# Side-chain changes in a minibinder for a Moritella SRPBCC protein

The target was an SRPBCC family protein from Moritella.

Target sequence: MAFDVKIQLNKKFTVPADIDTVYKLLADVPASTSHFPDLEHLIEEAANTYRWEMKKIGLGPIQLQTIYACKYTCDAVSKTIVWEPRETANNSAQVSGKWLITETSTGCDINLLTDAVITIPLPSLAGIGLKPVVKVEFETLTNTYIKNLAKTLSKVAATA

Starting binder sequence: DAEDDARARALVADLHGIVAQGIDDTKRTMRRYGRSRQLEDILARLREAGRGFAARLRDPEPIDVRGFFHFAAWAMATIVEHHELDQRLHHNH

Predicted starting complex, target first:
Amino acid sequence: MAFDVKIQLNKKFTVPADIDTVYKLLADVPASTSHFPDLEHLIEEAANTYRWEMKKIGLGPIQLQTIYACKYTCDAVSKTIVWEPRETANNSAQVSGKWLITETSTGCDINLLTDAVITIPLPSLAGIGLKPVVKVEFETLTNTYIKNLAKTLSKVAATA
Amino acid sequence: DAEDDARARALVADLHGIVAQGIDDTKRTMRRYGRSRQLEDILARLREAGRGFAARLRDPEPIDVRGFFHFAAWAMATIVEHHELDQRLHHNH
């Protein structure tokens, strides 16, 4: 018994760092993703392909752990980073997205686009209450991720 | 974050309402088909879940959604258990 939670996020923020500095951090997948809260392990399974293992959550006799993999494609000319889902052992989500970076007179505008389908191994009737919980949790984690990245990029700009 | 907390509070209020409805539905099942140990256990668990959500809403500290997912899942699993039992009782009546 399982149900899926579909999440689409479009987050926008600004940083005072120049576009080359922003691209360099975001294209360095281990460096950028280290800012994501509750990421336990990031494992490179193939070229530009990373497995995410999130913190485990207990649910009585079972434990939930969100596990998925993404292949990252980075384009230094357009300053874009795109990821698409790949298969991995014990896969419980399908995640895709992109970073869009636009240079401004004072730094950069950054747009994060995320599409996720998260599979929860509980009866579908429980989804009435739990789908919103998963959505709120994912958005809160994403907001913290962005805040941490913005803090790092602001620190880099200040020391330049 | 104030916006994250406001969203979490609205969510807990909705869960509290779902559990309140589950309590009423369980009482209705008991009135229709009689009491049993299983129905009493379900009712006790739903009342505990309702108290837990109400306590979180009264707490002035920000709600940590990540920290209570298992509690919410337990509450929803109890509602599913009641629904399945009610269906069996109706089928056998």
């Amino acid at each position: 018994m399982a149900f899926d939670v579909k999440i689409q996020l479009n987050k926008k923020f600004t940083v005072p760092a120049d576009i080359d500095t922003v691209y360099k951090l975001l294209a360095d997948v281990p460096a950028s993703t280290s800012h994501f809260p509750d990421l336990e392990h990031l494992i490179e399974e193939a070229a530009n392909t990373y497995r995410w293992e999130m913190k485990k959550i207990g649910l009585g006799p079972i434990q939930l752990q969100t596990i998925y993999a993404c292949k990252y494609t980075c384009d230094a000319v357009s300053k874009t980073i795109v990821w698409e889902p790949r298969e991995t052992a014990n896969n419980s989500a399908q995640v895709s997205g992109k970073w869009l970076i636009t240079e401004t007179s004072t730094g950069c505008d950054i747009n994060l686009l995320t599409d996720a389908v998260i599979t929860i191994p509980l009866p579908s009737l429980a989804g009435i209450g739990l789908k919103p919980v998963v959505k709120v949790e994912f958005e809160t984690l994403t907001n913290t991720y962005i805040k941490n990245l913005a803090k790092t990029l602001s620190k880099v700009a200040a020391t330049a | 974050d104030a916006e994250d907390d406001a969203r979490a509070r609205a969510l807990v209020a909705d869960l509290h309402g779902i559990v309140a409805q589950g309590i009423d539905d369980t009482k209705r099942t008991m009135r229709r088909y009689g009491r049993s140990r299983q129905l009493e256990d379900i009712l006790a668990r739903l009342r505990e879940a309702g108290r837990g959500f109400a306590a979180r809403l009264r707490d002035p500290e920000p709600i940590d959604v990540r920290g209570f997912f298992h509690f919410a899942a337990w509450a929803m699993a109890t509602i599913v258990e009641h629904h399945e039992l009610d269906q069996r009782l109706h089928h056998n009546h």

All structures and outcomes described here were predicted by computation, and none was measured.

## The target's nonpolar surface

The first mutant, I18F in helix 1 of the binder, left predicted binding essentially unchanged. Ile18 had rested against the target's Ile128, and the larger phenylalanine kept that contact while also reaching Gly129. The extra reach brought no clear benefit, so the starting design remained the parent sequence, the one on which the next change was made.

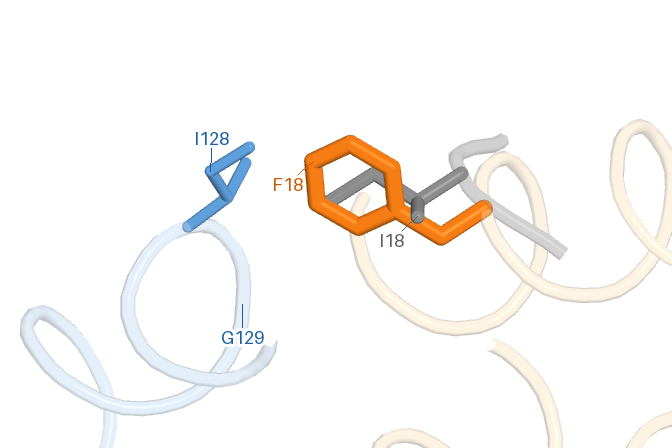
I18F beside the target's Ile128 and Gly129, with the old side chain in gray, the new one in orange and target residues in blue. Dashes in these pictures mark polar contacts in a single prediction; the discussion ignores those that don't recur across predictions.

A73L, in helix 3, came out ahead in the prediction. The small alanine had touched the target's Leu59 and Leu130, whereas leucine lay against Ile62 and Leu64. Nearby, the binder's Phe69 traded the target's Leu64 for Ile57 and Glu137, and the binder's Trp74 picked up the target's Leu59. A larger hydrophobic side chain probably filled this greasy region better than a methyl group could. A73L became part of the parent sequence.

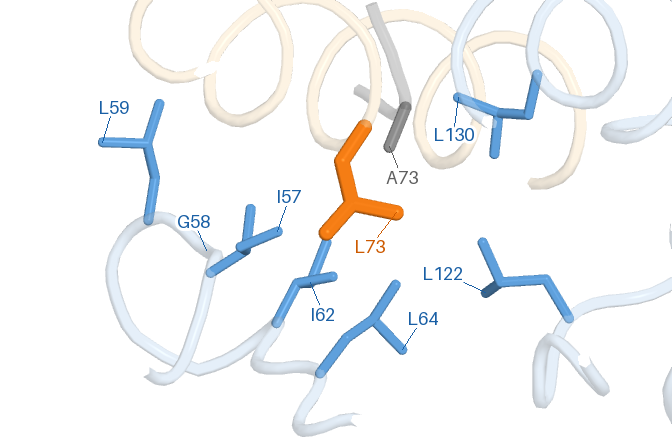
A73L among the target's Leu59, Ile62, Leu64 and Leu130.

Next door, W74Y made no appreciable difference to predicted binding. Tyrosine leaned on the target's Leu59 just as tryptophan had, which suggests that either aromatic side chain offered enough surface to cover that leucine. The parent sequence kept Trp74.

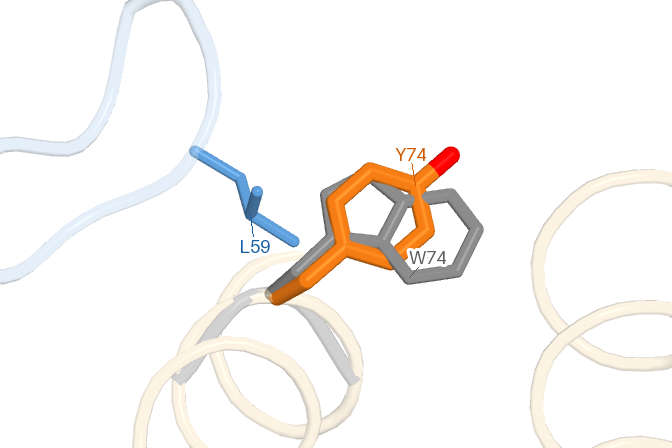
W74Y next to the target's Leu59.

## The start of helix 1

With D4L, near the binder's N-terminus, predicted binding was stronger. Asp4 had formed a hydrogen bond with the target's Asn143; leucine gave that up and settled against Glu139. Elsewhere, the binder's Ile18 and His70 lost their close contacts with the target's Ile128 and Leu59, respectively. Leucine may have helped by covering the carbon-rich stem of the glutamate, and perhaps also by removing a negative charge near it. The change was carried forward alongside A73L.

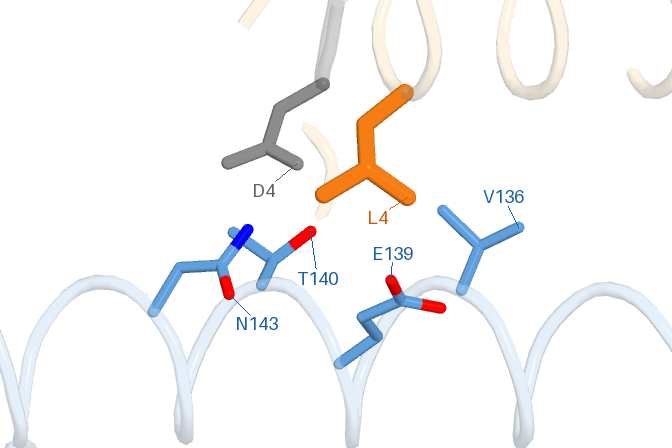
D4L facing the target's Val136, Glu139, Thr140 and Asn143.

At the same position, L4S reduced predicted binding. Serine made no consistent contact with the target, so the leucine's hold on Glu139 disappeared, and the binder's Arg7 also came away from the target's Val136. Serine is uncharged too, which implies that the leucine offered more than the removal of a charge. Leu4 stayed.

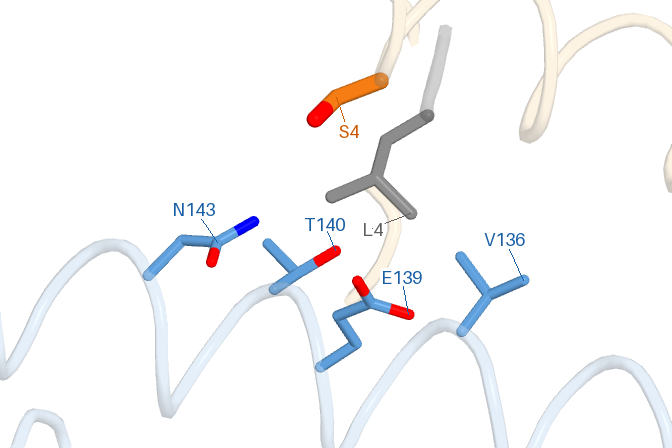
L4S opposite the target's Val136, Glu139, Thr140 and Asn143.

One helical turn along, R7V came out behind in the prediction. Arg7 had formed a salt bridge with the target's Glu139 while lying against Val136. The short, neutral valine could only graze Val136 and had no way to pair with the glutamate. Arginine's combination of length and positive charge apparently suited this spot, and it was retained.

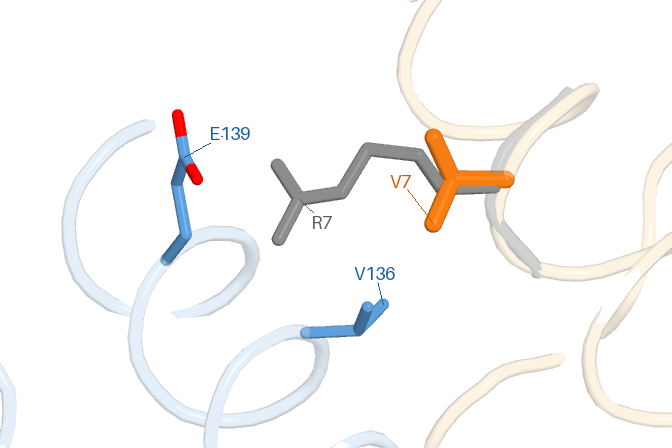
R7V near the target's Val136 and Glu139.

Predicted binding held steady with D1E, at the very tip of the binder. Asp1 had only brushed the target's Asn143 in this comparison, and the longer glutamate found no lasting partner. Chain ends are often mobile, which may be why so light a contact mattered little. The change was not kept.

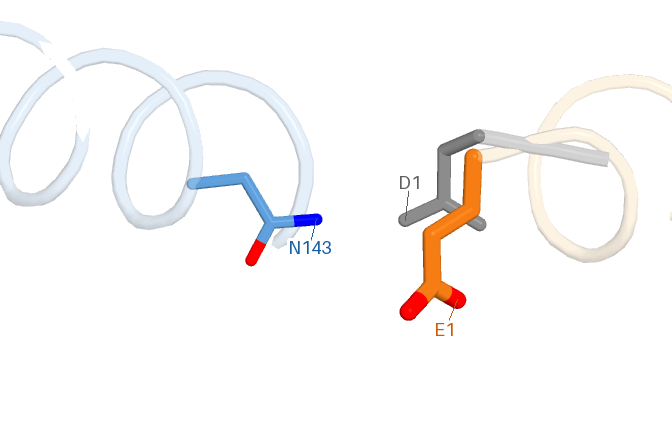
D1E beside the target's Asn143.

The mutant L4N had a negative predicted effect. Like serine, asparagine lost the contact with the target's Glu139 and formed no stable replacement. Farther off, the binder's Arg66 shifted its packing from the target's Asp38 and Ile57 to Leu141. Asparagine is close to leucine in size but polar, so nonpolar character seems to have been what counted at position 4. The parent sequence again kept its leucine.

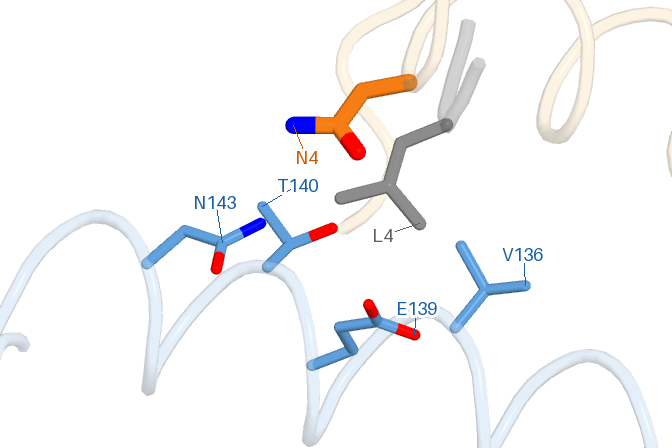
L4N alongside the target's Val136, Glu139, Thr140 and Asn143.

## Along helix 3

I79M left the prediction about where it was. The binder's Ile79 had no regular contact with the target, and the longer, more flexible methionine just skimmed the target's Leu125. This position probably lay too far to the side of the interface for the swap to matter, and Ile79 remained.

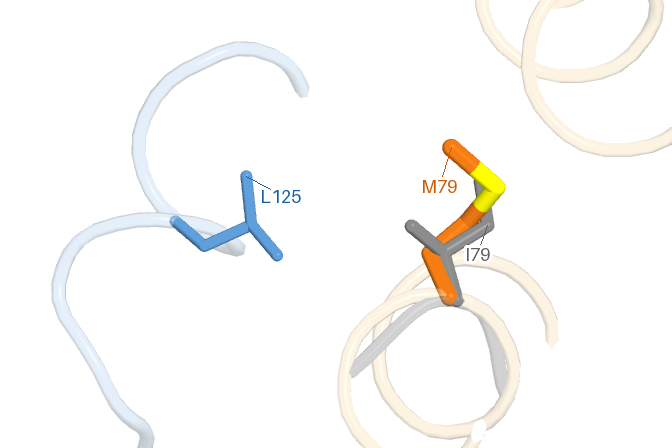
I79M near the target's Leu125.

The charge reversal R66D also left predicted binding about the same. Arg66 had made salt bridges with the target's Asp38 and Glu137 and had touched Ile57. Aspartate lost those interactions and put a negative charge near the same acidic residues, while the binder's Phe69 gained contact with the target's Leu130. Electrostatics would suggest a penalty, so the contacts do not explain this result. Arg66 stayed in place.

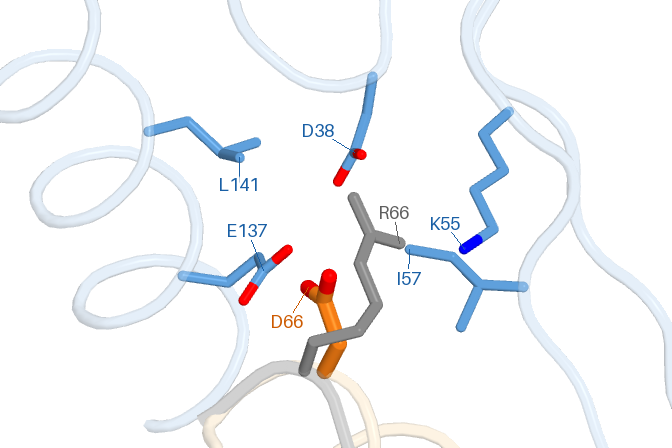
R66D among the target's Asp38, Lys55, Ile57, Glu137 and Leu141.

H70A improved predicted binding. His70 had contacted the target's Ile57 and hydrogen-bonded to the backbone of Gly58; alanine sat against both residues without that bond. The binder's Phe69 regained the target's Leu64, and the binder's Leu73 exchanged the target's Ile62 for Leu130. A small side chain may have let helix 3 fit more comfortably against this strand, outweighing the lost hydrogen bond. H70A joined D4L and A73L in the parent sequence.

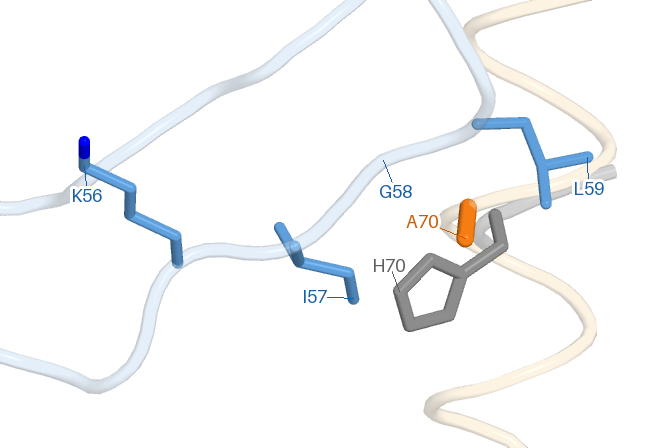
H70A against the target's Lys56, Ile57, Gly58 and Leu59.

Predicted binding was weaker for F68R. Phe68 had rested on the target's Val133, whereas arginine made only glancing contact with Val136. The binder's Arg66 also lost its salt bridge to the target's Glu137, although the binder's Leu4 gained a contact with Val136. A charged side chain was probably a poor substitute for a nonpolar ring beside these valines, and the change was dropped.

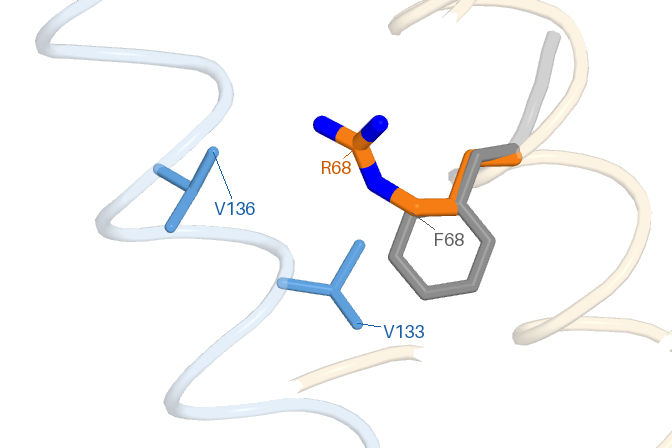
F68R beside the target's Val133 and Val136.

A72W came out far behind in the prediction. Ala72 had been in faint contact with the target's Leu130, and tryptophan pressed onto Val133 instead. The binder's Phe68 lost its own contact with that valine, and the binder's Phe71 came off the target's Leu59, while Arg66 added the target's Leu141. The likely explanation is crowding, with the bulky ring displacing its neighbors from the target. The parent sequence kept Ala72.

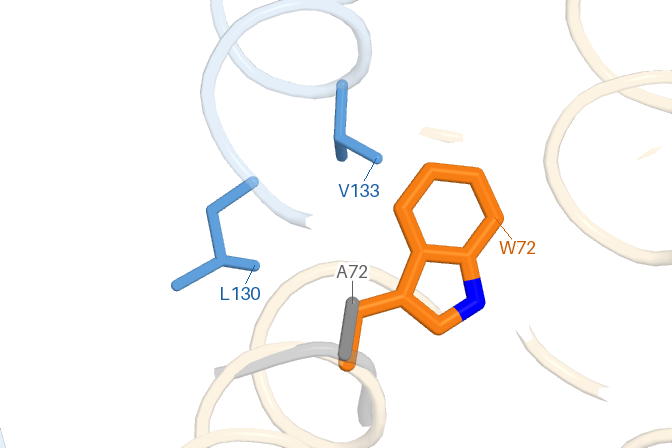
A72W next to the target's Leu130 and Val133.

The predicted effect of L73Y was neutral. Leu73 had touched the target's Leu64 and Leu130; tyrosine reached Ile62, Leu64, Ile120, Pro121 and Leu122 and hydrogen-bonded to the backbone of Pro121. The binder's Arg66, Phe69 and Trp74 gained contacts too, but its Val65, Ala77 and Val80 lost theirs with the target's Val136, Ile62 and Ala126, respectively. Gains and losses may have cancelled. The site evidently had room for a ring, but Leu73 was retained.

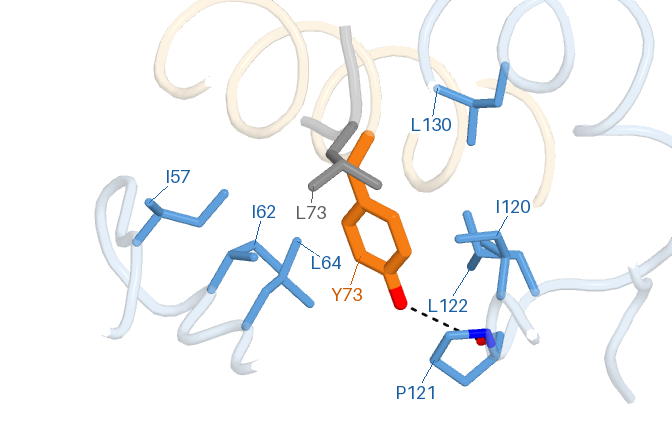
L73Y among the target's Ile62, Leu64, Ile120, Pro121, Leu122 and Leu130.

## The target's stretch from Pro123 to Val133

Back in the binder's helix 1, I18T left predicted binding unchanged. In this parent sequence Ile18 only grazed the target's Ile128 and Gly129, and threonine had no persistent contact at all. The binder's Glu3 also ended up near the like-charged Glu139 of the target. Since neither phenylalanine nor threonine had shifted the outcome, position 18 appeared to be peripheral. It stayed isoleucine.

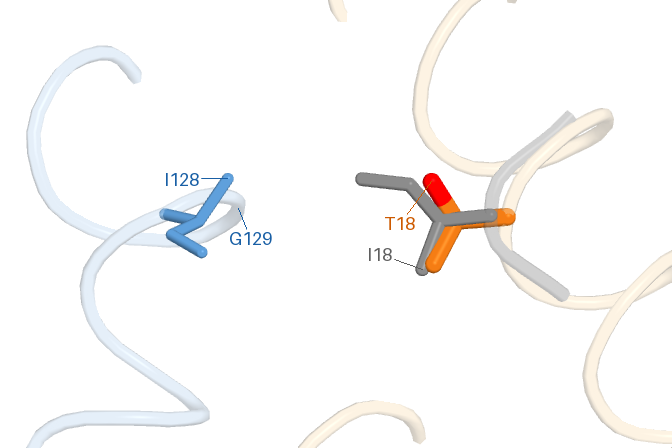
I18T near the target's Ile128 and Gly129.

F68Y reduced predicted binding. Although tyrosine differs only by a hydroxyl group, it lost the phenylalanine's contact with the target's Val133 and found no steady alternative. A renewed contact between the binder's Ile18 and the target's Ile128 did not compensate. Taken with F68R, this suggests that polar groups were poorly accommodated at position 68, and Phe68 was kept.

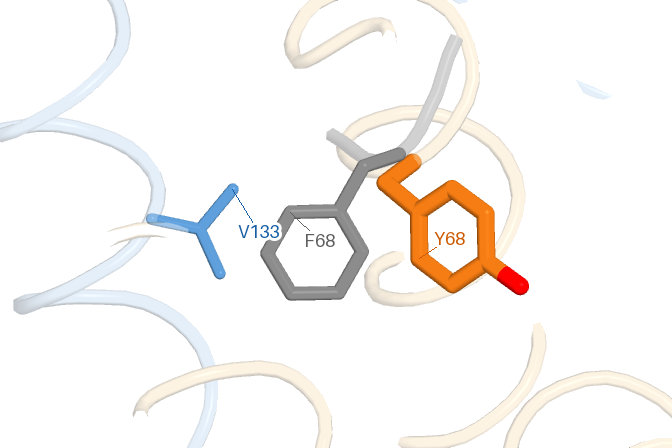
F68Y beside the target's Val133.

With M76Y, the binder fell behind its parent sequence in the prediction. Tyrosine touched the same target residues as methionine: Ala126, Gly129 and Leu130. Around it, however, the binder's Leu15, Leu73 and Val80 lost contact with the target's Gly129, Leu130 and Leu125, respectively, and the binder's Glu3 came near the target's Glu139. The rigid ring may have propped the surfaces apart where flexible methionine could mold itself to the target's helix. Met76 remained.

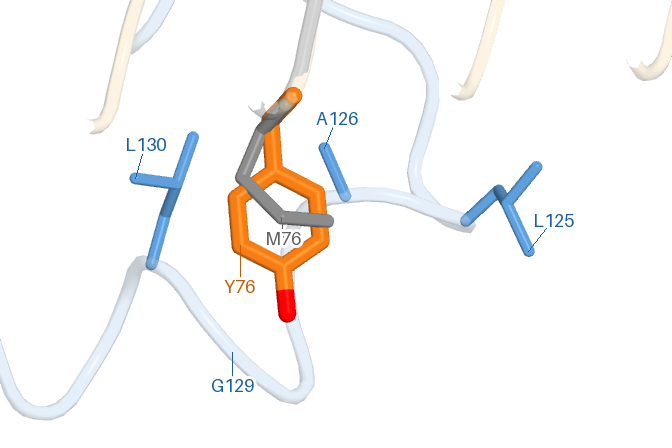
M76Y against the target's Leu125, Ala126, Gly129 and Leu130.

E84M, farther along helix 3, came out level in the prediction. Glu84 had lightly touched the target's Pro123, and methionine made no reliable contact. The added nonpolar surface seemingly had nothing to cover at this edge of the interface, so the change was not adopted.

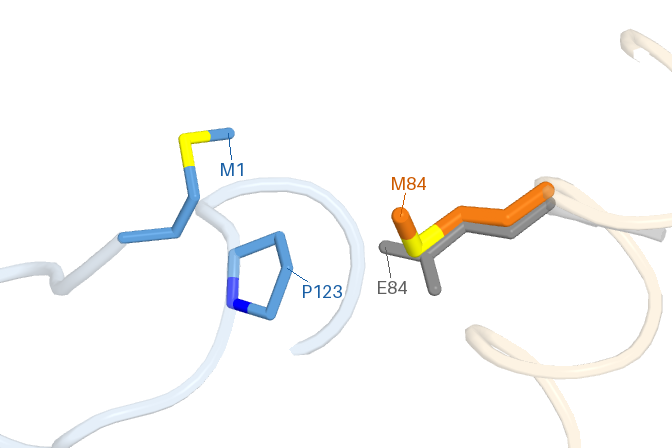
E84M with the target's Met1 and Pro123.

## The interface as a whole

The best design was D4L/H70A/A73L, whose predicted binding was far stronger than that of the starting design. Its interface was modelled with confidence.

Final binder sequence: DAELDARARALVADLHGIVAQGIDDTKRTMRRYGRSRQLEDILARLREAGRGFAARLRDPEPIDVRGFFAFALWAMATIVEHHELDQRLHHNH

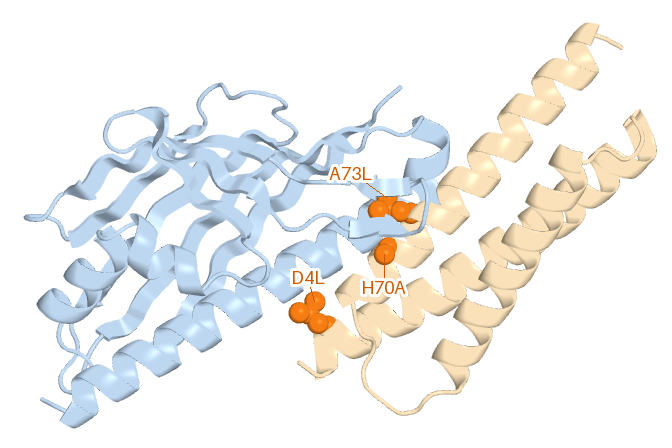
The whole final complex, with the target in pale blue, the binder in pale orange and the side chains changed by D4L/H70A/A73L as orange spheres.

The predictions favor a mostly hydrophobic face on helix 3, with side-chain size matched to each site. Binder position 73 did better with leucine than alanine, and tyrosine served about as well as leucine. Position 68 preferred phenylalanine against the target's Val133, and position 76 preferred methionine to tyrosine. Alanine was favored at positions 70 and 72, where space seemed limited. The binder's Phe69 lay at the center of this face, touching the target's Ile57, Leu64, Val133, Val134 and Glu137. It was never varied, nor were the binder's Leu11, Leu15, Val65, Val80 and His83, so the case for these residues rests on contacts alone.

On helix 1, the predictions favor a nonpolar leucine at position 4 and a long, positive arginine at position 7, both meeting the target's Glu139. Binder positions 1, 18, 66, 74, 79 and 84 tolerated the changes tried, even where Arg66 gave up its salt bridges.

The predictions argue against small polar residues at position 4, valine at 7, polar or charged groups at 68, tyrosine at 76 and, above all, the bulk of tryptophan at 72. Extra contacts and hydrogen bonds did not reliably improve predicted binding. The better guide on this target was a nonpolar fit that left room for neighboring side chains to reach their own partners.